The binder covered a stretch of β-sheet and its neighbouring loops on a bacterial 1,4-alpha-glucan branching enzyme, a surface that mixes nonpolar and charged side chains. All structures and outcomes here were computed, so each verdict reflects a predicted interface and no measured affinity.

The target sequence, possibly a single domain of the enzyme: MSQSQTTTNHDEIRKWAEERQGRPAVVRTKGEGGILRIDFGEPEEAFDPIDWDEFFRIFDENDLAFLYQAKTSDGKSSRFNKFVERDRKG

The starting design, a helical minibinder of 69 residues: SNPEDARRRALRLLVQLAEGPPTIEQKREVYRELLEVFGSYEKIVEFARKNLTPVTFEEVMKAFKEIAQ

Backbone model:
């Protein structure tokens, strides 16, 4: 069945996204900083495209991890992804 | 665990709802997570209005209409 995986590895995230025609982006909010997204399709005016260097800078600065699926439950390529907090280590 | 982390998580969920790829079922799952965080639709909307830009807020409201169908 479908599996979710979590990673903080930049190359894994970039590869997963690019294989699905995903591009790095950010959504601005009224608070501090933007919210990271992978943009898979049509340009949206709510998305601000960024390059991968800036994406991973924000990703690391906010202690994020990338939760994703390789395939859906019926075996097709999945675009499901979610940013979660990274485990803190002392 | 701290209020700022909770706020950022809530914003990530709202952005995922507004601009998330994909299926109505995935949007419903995000909405269920938002309900767990906020306890009610009204509290979700109140938070979204305060914290999102108007464009993103309108996208959230559009997603709620889609979920309600």
């Amino acid at each position: 069945m479908s599996q979710s995986q979590t990673t903080t590895n930049h190359d894994e995230i970039r590869k997963w996204a690019e294989e699905r025609q995903g591009r790095p982006a950010v959504v601005r909010t009224k608070g501090e900083g933007g919210i990271l997204r992978i943009d898979f399709g049509e340009p949206e005016e709510a998305f601000d495209p960024i390059d991968w260097d800036e994406f991973f800078r924000i990703f690391d600065e906010n202690d994020l991890a990338f939760l994703y699926q390789a395939k859906t439950s019926d075996g097709k390529s999945s675009r499901f992804n979610k940013f979660v907090e990274r485990d803190r280590k002392g | 665990s701290n209020p700022e982390d909770a706020r950022r998580r809530a914003l990530r969920l709202l952005v995922q709802l507004a601009e998330g790829p994909p299926t109505i079922e995935q949007k419903r799952e995000v909405y269920r997570e938002l309900l767990e965080v906020f306890g009610s639709y009204e509290k979700i909307v109140e938070f979204a209005r305060k914290n999102l830009t108007p464009v993103t807020f309108e996208e959230v409201m559009k997603a709620f209409k889609e979920i309600a169908q």

Each mutant of the binder was made from the best design so far and compared with it.

## Mutant 1: Asp5 and Glu59

Tyrosine in place of Asp5, together with leucine in place of Glu59, left predicted binding about the same. The tyrosine rested against target Glu85, which the aspartate had only grazed. The leucine lay against target Glu44, removing a close approach between negative charges. Both changes looked chemically reasonable, yet the pair was not kept.

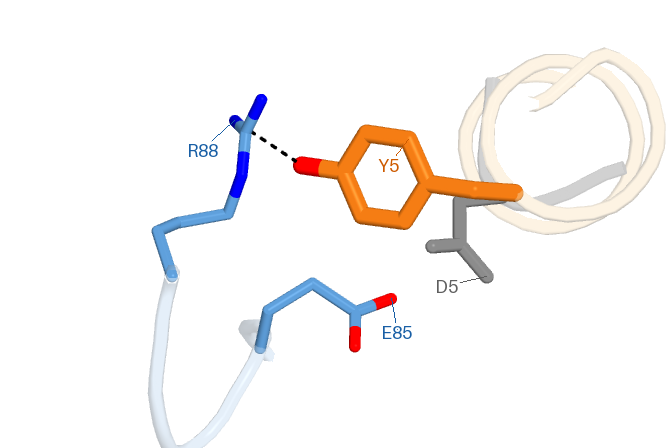
Tyrosine (orange) in place of Asp5 (gray), with target Glu85 and Arg88 in blue. Here and below, any dashes link polar atoms that lie close in one sampled model; the text goes by what most predictions agree on, which may be fewer bonds.

## Mutant 2: Glu33

Valine in place of Glu33 was predicted to destabilize the complex. The glutamate, on helix 2, had formed a salt bridge with target Lys82, which a short, uncharged valine cannot do. The mutant could not be placed reliably on the target, so the missing bridge was only an inferred cause.

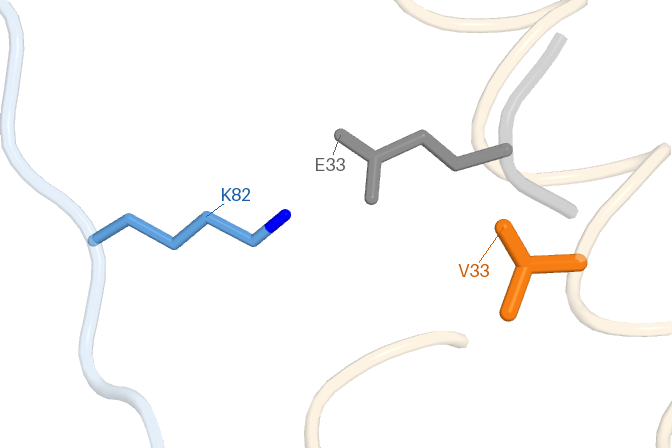
Valine in place of Glu33, with target Lys82.

## Mutant 3: Arg12

With leucine in place of Arg12, the design was less likely to bind, by the model. From helix 1, the arginine had lain across target Ile35, Leu64 and Phe83, whereas the mutant had no well-defined position. Although leucine might seem suited to such nonpolar neighbours, arginine has a long hydrocarbon stem of its own, and its reach or charge may have mattered.

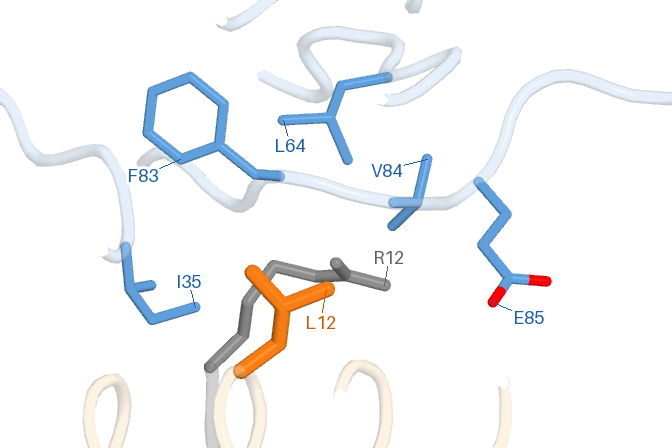
Leucine in place of Arg12, with target Ile35, Leu64, Phe83 and Glu85.

## Mutant 4: Gly20

Isoleucine in place of Gly20 made no clear difference to the prediction. This loop glycine had lacked a consistent partner, and the isoleucine merely brushed target Glu42. Elsewhere, binder Arg8 gained a hydrogen bond to target Asn62, and binder Thr53 settled against target Arg28. These contacts brought no evident benefit, and glycine stayed.

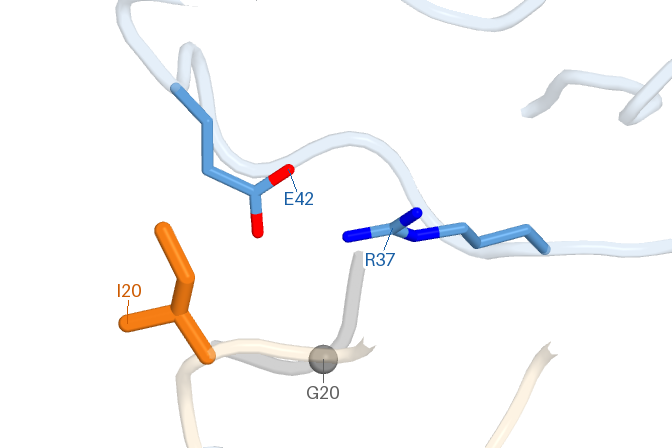
Isoleucine in place of Gly20, with target Arg37 and Glu42.

## Mutant 5: Thr53

Tryptophan in place of Thr53 brought a large predicted loss. The loop threonine had made only glancing contact with target Arg28, and no dependable arrangement emerged for the mutant. The bulky indole may not have fitted, since a light contact does not guarantee spare room.

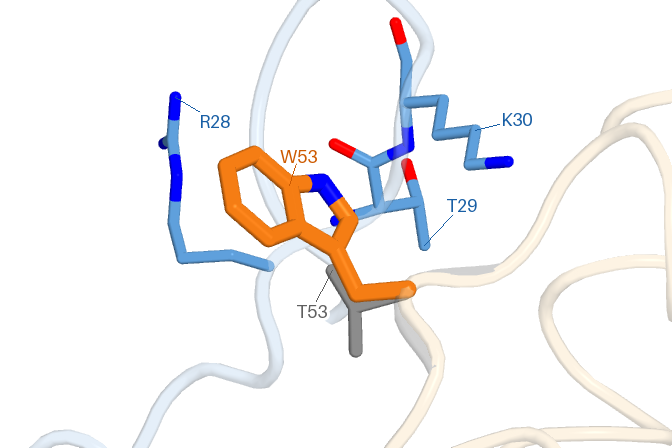
Tryptophan in place of Thr53, laid onto the earlier design's pose, with target Arg28, Thr29 and Lys30.

## Mutant 6: Leu11

With alanine in place of Leu11, predicted binding was weaker. The leucine, on helix 1, had nestled against target Thr29 and Ile35. A lone methyl group probably left that patch poorly covered, though the mutant's placement was too uncertain to show it.

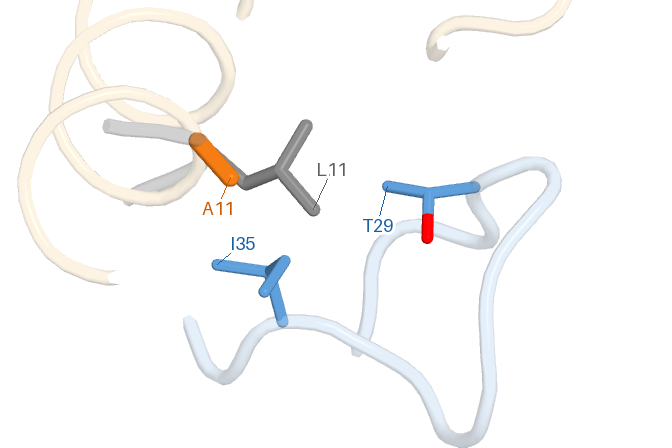
Alanine in place of Leu11, laid onto the earlier design's pose, with target Thr29 and Ile35.

## Mutant 7: Glu33

Tryptophan in place of Glu33 made the design far less likely to bind, by the model. No trustworthy complex emerged, and tryptophan could not supply the salt bridge to target Lys82. Small and large uncharged replacements had now both fared worse, suggesting that this position needed the charge pairing.

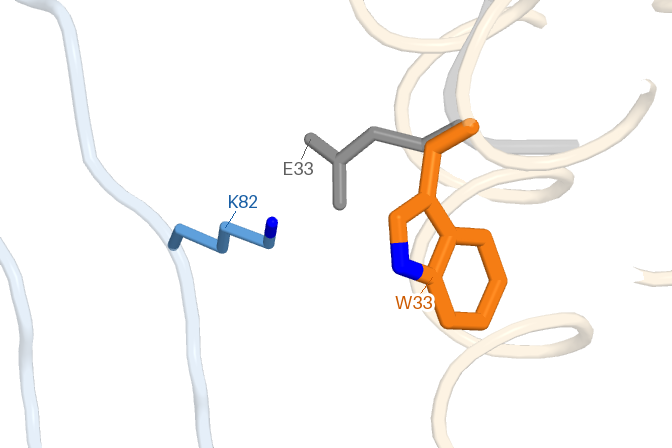
Tryptophan in place of Glu33, laid onto the earlier design's pose, with target Lys82.

## Mutant 8: Asp5 and Pro22

Arginine in place of Asp5 and methionine in place of Pro22 produced a large predicted gain. Where the aspartate had hardly met target Glu85, the arginine lay against it and formed a salt bridge, despite also contacting the positively charged target Arg88. The methionine reached from its loop to target Phe80, where proline had made no lasting contact. Charge pairing, nonpolar contact or both could have been responsible. This mutant became the best design so far.

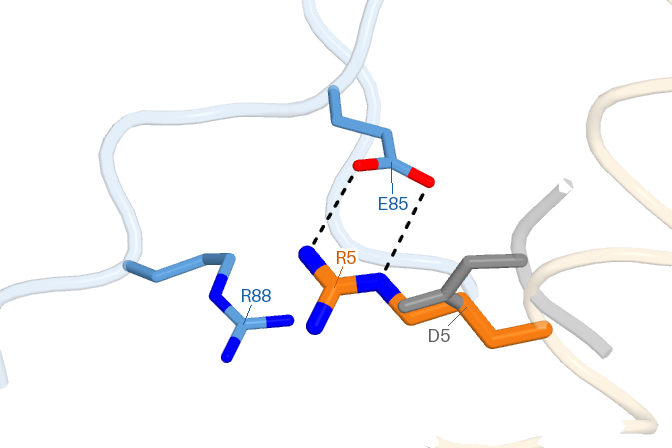
Arginine in place of Asp5, with target Glu85 and Arg88.

## Mutant 9: Glu59

Lysine in place of Glu59 was predicted to stabilize the complex. The glutamate on helix 4 had held a negative charge near target Glu44, whereas the lysine lay along that residue and hydrogen-bonded to its backbone. Leucine had also removed the repulsion, in a double mutant with no net effect, so supplying a complementary partner may have counted for more. Lys59 was carried forward.

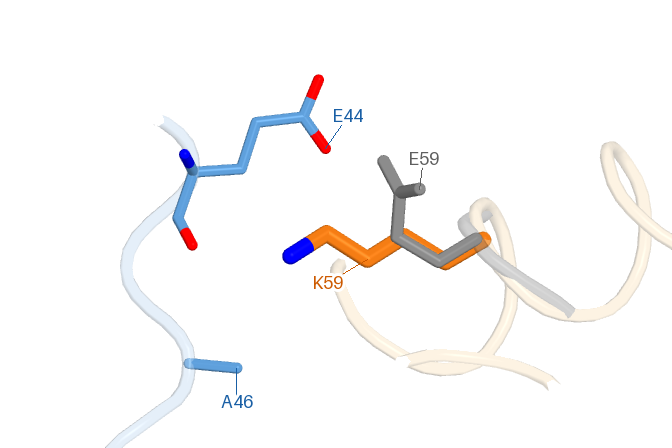
Lysine in place of Glu59, with target Glu44 and Ala46.

## Mutant 10: Leu52

Methionine in place of Leu52 weakened predicted binding. The loop leucine had skimmed target Thr29 and Lys30, and the methionine skimmed only Lys30. So faint a difference in contacts did not explain the loss.

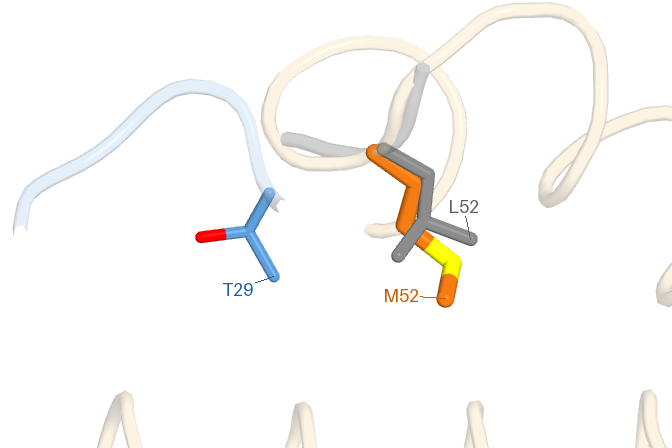
Methionine in place of Leu52, with target Thr29.

## Mutant 11: Asn51

Isoleucine in place of Asn51 resulted in a predicted loss. This helix 3 position kept its backbone hydrogen bond to the backbone of target Lys30 and added contact with target Glu32, but binder Lys59 lost its hydrogen bond to target Glu44. Setting a nonpolar group against an acidic residue may have been poor compensation.

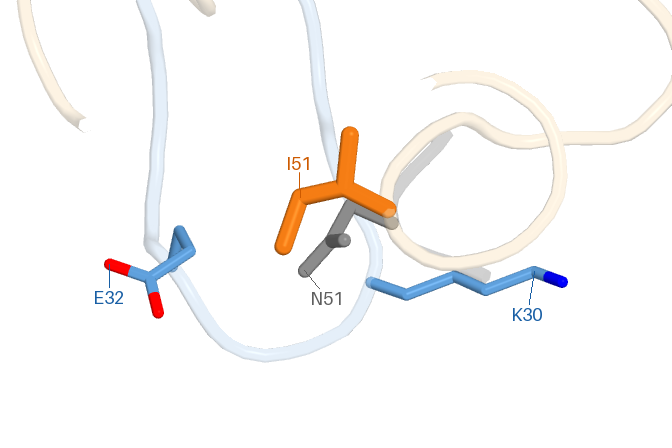
Isoleucine in place of Asn51, with target Lys30 and Glu32.

## Mutant 12: Gln16 and Glu33

Isoleucine in place of Gln16, combined with aspartate in place of Glu33, was predicted to destabilize the complex greatly. On helix 1, the isoleucine kept the glutamine's contact with target Lys82 and also met target Arg37. The aspartate, one carbon shorter than glutamate, scarcely reached Lys82, and the salt bridge disappeared. Binder Lys59 also lost its hydrogen bond and packing with target Glu44. The broken bridge fitted the earlier results at position 33, although neither mutation could be blamed alone.

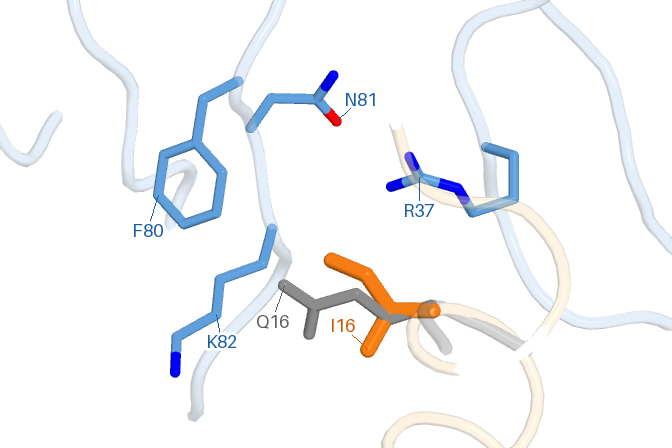
Isoleucine in place of Gln16, with target Arg37, Phe80, Asn81 and Lys82.

## Mutant 13: Val15

With leucine in place of Val15, predicted binding was much weaker. The valine on helix 1 had fitted against target Val27, Ile35 and Arg37, and the leucine no longer met Arg37. Binder Arg12 traded a salt bridge with target Glu85 for packing and a hydrogen bond with target Phe83. Binder Arg49 lost its hydrogen bond to target Lys30, and binder Thr53 its packing against target Arg28. These scattered changes suggested that an extra carbon in a snug site had shifted the binder.

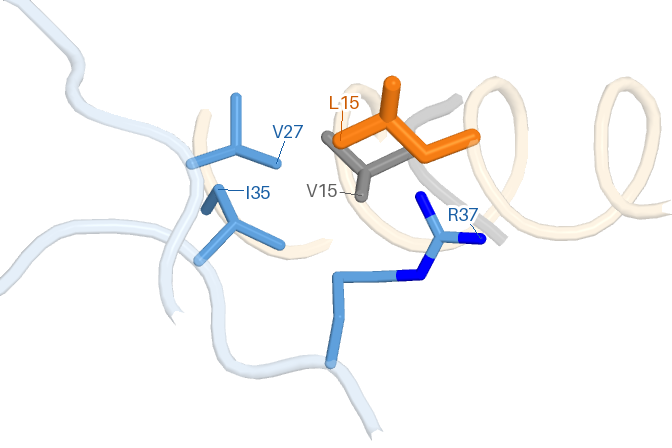
Leucine in place of Val15, with target Val27, Ile35 and Arg37.

## Mutant 14: Met22

Glutamine in place of Met22 left the design about as likely to bind, by the model. Both side chains leaned on target Phe80, suggesting that a polar residue of similar length could serve. Binder Arg12 and Gln16 gained hydrogen bonds to target Phe83 and Arg37, respectively, while binder Lys59 lost its packing against target Glu44. Methionine was retained.

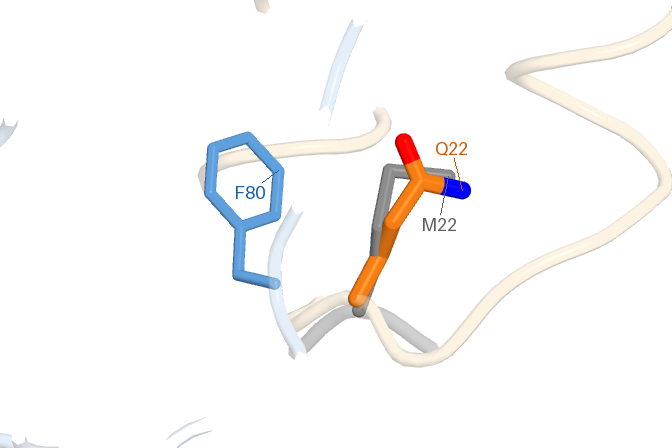
Glutamine in place of Met22, with target Phe80.

## Mutant 15: Leu52

Valine in place of Leu52 gave neither a predicted gain nor a loss. Like methionine before it, valine brushed target Lys30 and no longer reached Thr29, so the local contacts did not explain their different outcomes. Binder Gln16 gained a hydrogen bond to target Arg37, while binder Arg5 and Glu19 came near like charges on target Arg88 and Glu45. Leucine stayed.

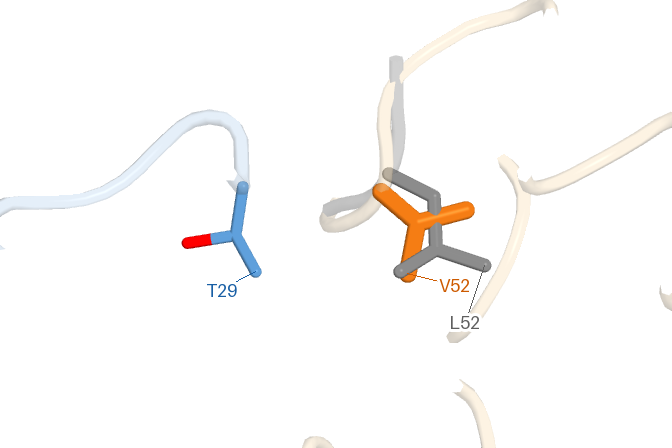
Valine in place of Leu52, with target Thr29.

## Mutant 16: Glu19

Tyrosine in place of Glu19 made predicted binding stronger. The glutamate on helix 1 had contacted only target Phe47, but the tyrosine spread across Val27, Glu44, Ala46 and Phe47. Binder Gln16 and the backbone of Gly20 also gained hydrogen bonds to target Arg37.

In exchange, binder Lys59 lost its hydrogen bond and packing with target Glu44, binder Thr53 eased off target Arg28, and binder Arg5 neared target Arg88. Covering a largely nonpolar patch with an aromatic ring plausibly outweighed these costs. Tyr19 joined the best design so far.

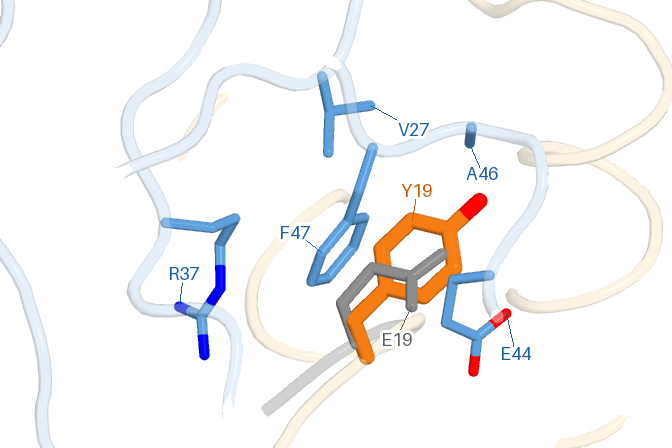
Tyrosine in place of Glu19, with target Val27, Arg37, Glu44, Ala46 and Phe47.

## Mutant 17: Arg5

With lysine in place of Arg5, predicted binding was essentially unchanged. The arginine had formed salt bridges with target Asp63 and Glu85 while sitting near target Arg88. The lysine still rested on Glu85, but had neither the bridges nor the like-charge approach, changes that may have offset each other. Arginine was kept.

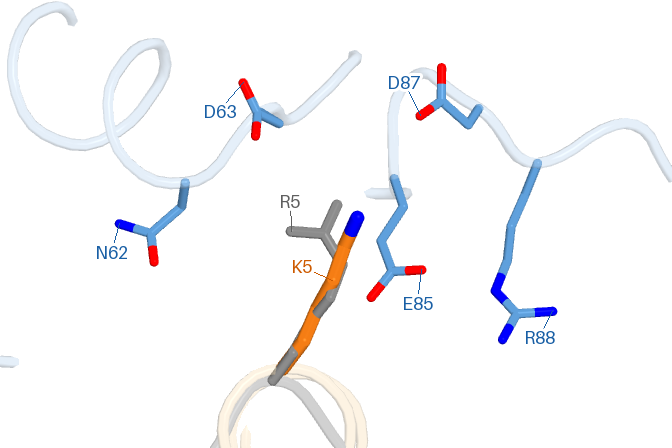
Lysine in place of Arg5, with target Asp63, Glu85 and Arg88 among the residues drawn.

## Mutant 18: Asn51

Aspartate in place of Asn51 had little effect on the predicted stability of the complex. The backbone hydrogen bond to target Lys30 persisted, although the backbones of binder Gly20 and Arg49 lost their bonds to target Arg37 and Lys30. Aspartate closely resembles asparagine in shape, perhaps explaining why it was tolerated when isoleucine was not. Asparagine remained.

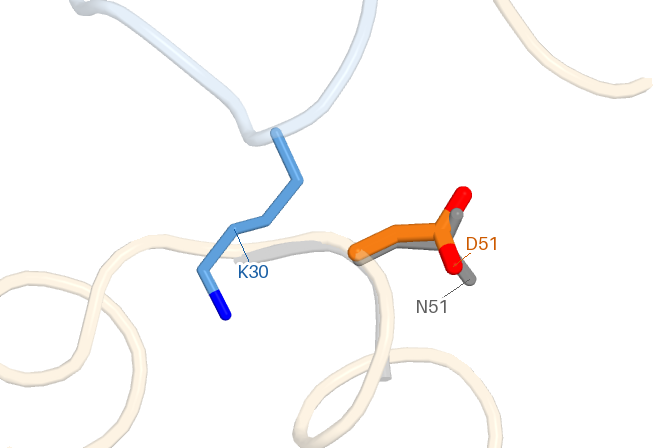
Aspartate in place of Asn51, with target Lys30.

## The final design and its interface

The best design overall was mutant 16: SNPERARRRALRLLVQLAYGPMTIEQKREVYRELLEVFGSYEKIVEFARKNLTPVTFEKVMKAFKEIAQ

It carried arginine in place of Asp5, tyrosine in place of Glu19, methionine in place of Pro22 and lysine in place of Glu59. Its predicted binding was far stronger than that of the start, and its interface was modelled with confidence.

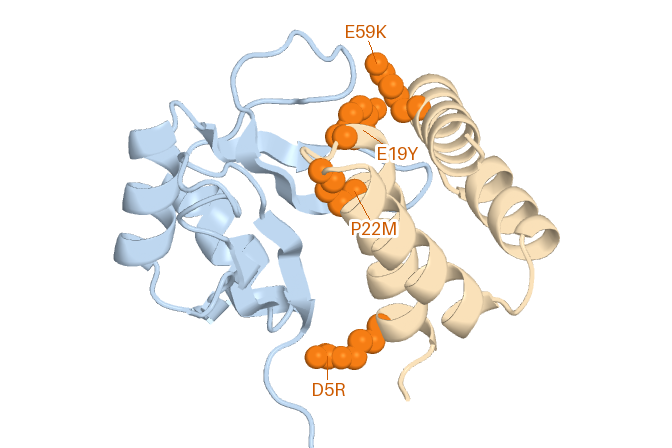
The whole final complex, with the target pale blue, the binder pale orange and the side chains that differ from the start as orange spheres.

The predictions favored a close fit between helix 1 and the target surface around Val27 and Ile35. On the binder, that meant leucine's bulk at position 11, a long arginine at 12, a compact valine at 15 and an aromatic ring at 19 reaching target Phe47.

Around this core, they favored complementary charges. Binder Glu33 appeared to need both its charge and its length to pair with target Lys82. Lysine suited position 59, forming a salt bridge with target Glu44 in the final model. Arginine or lysine served at position 5 beside target Glu85, and methionine or glutamine at 22 against target Phe80, although the shares of those positions in their joint gain were never separated.

The predictions argued against trimming Leu11, enlarging Val15, putting leucine at 12 or giving up the Glu33 salt bridge. Near the target loop around Lys30, they also disfavored isoleucine at binder position 51, methionine at 52 and especially tryptophan at 53, even though the original side chains there had made little contact with the target.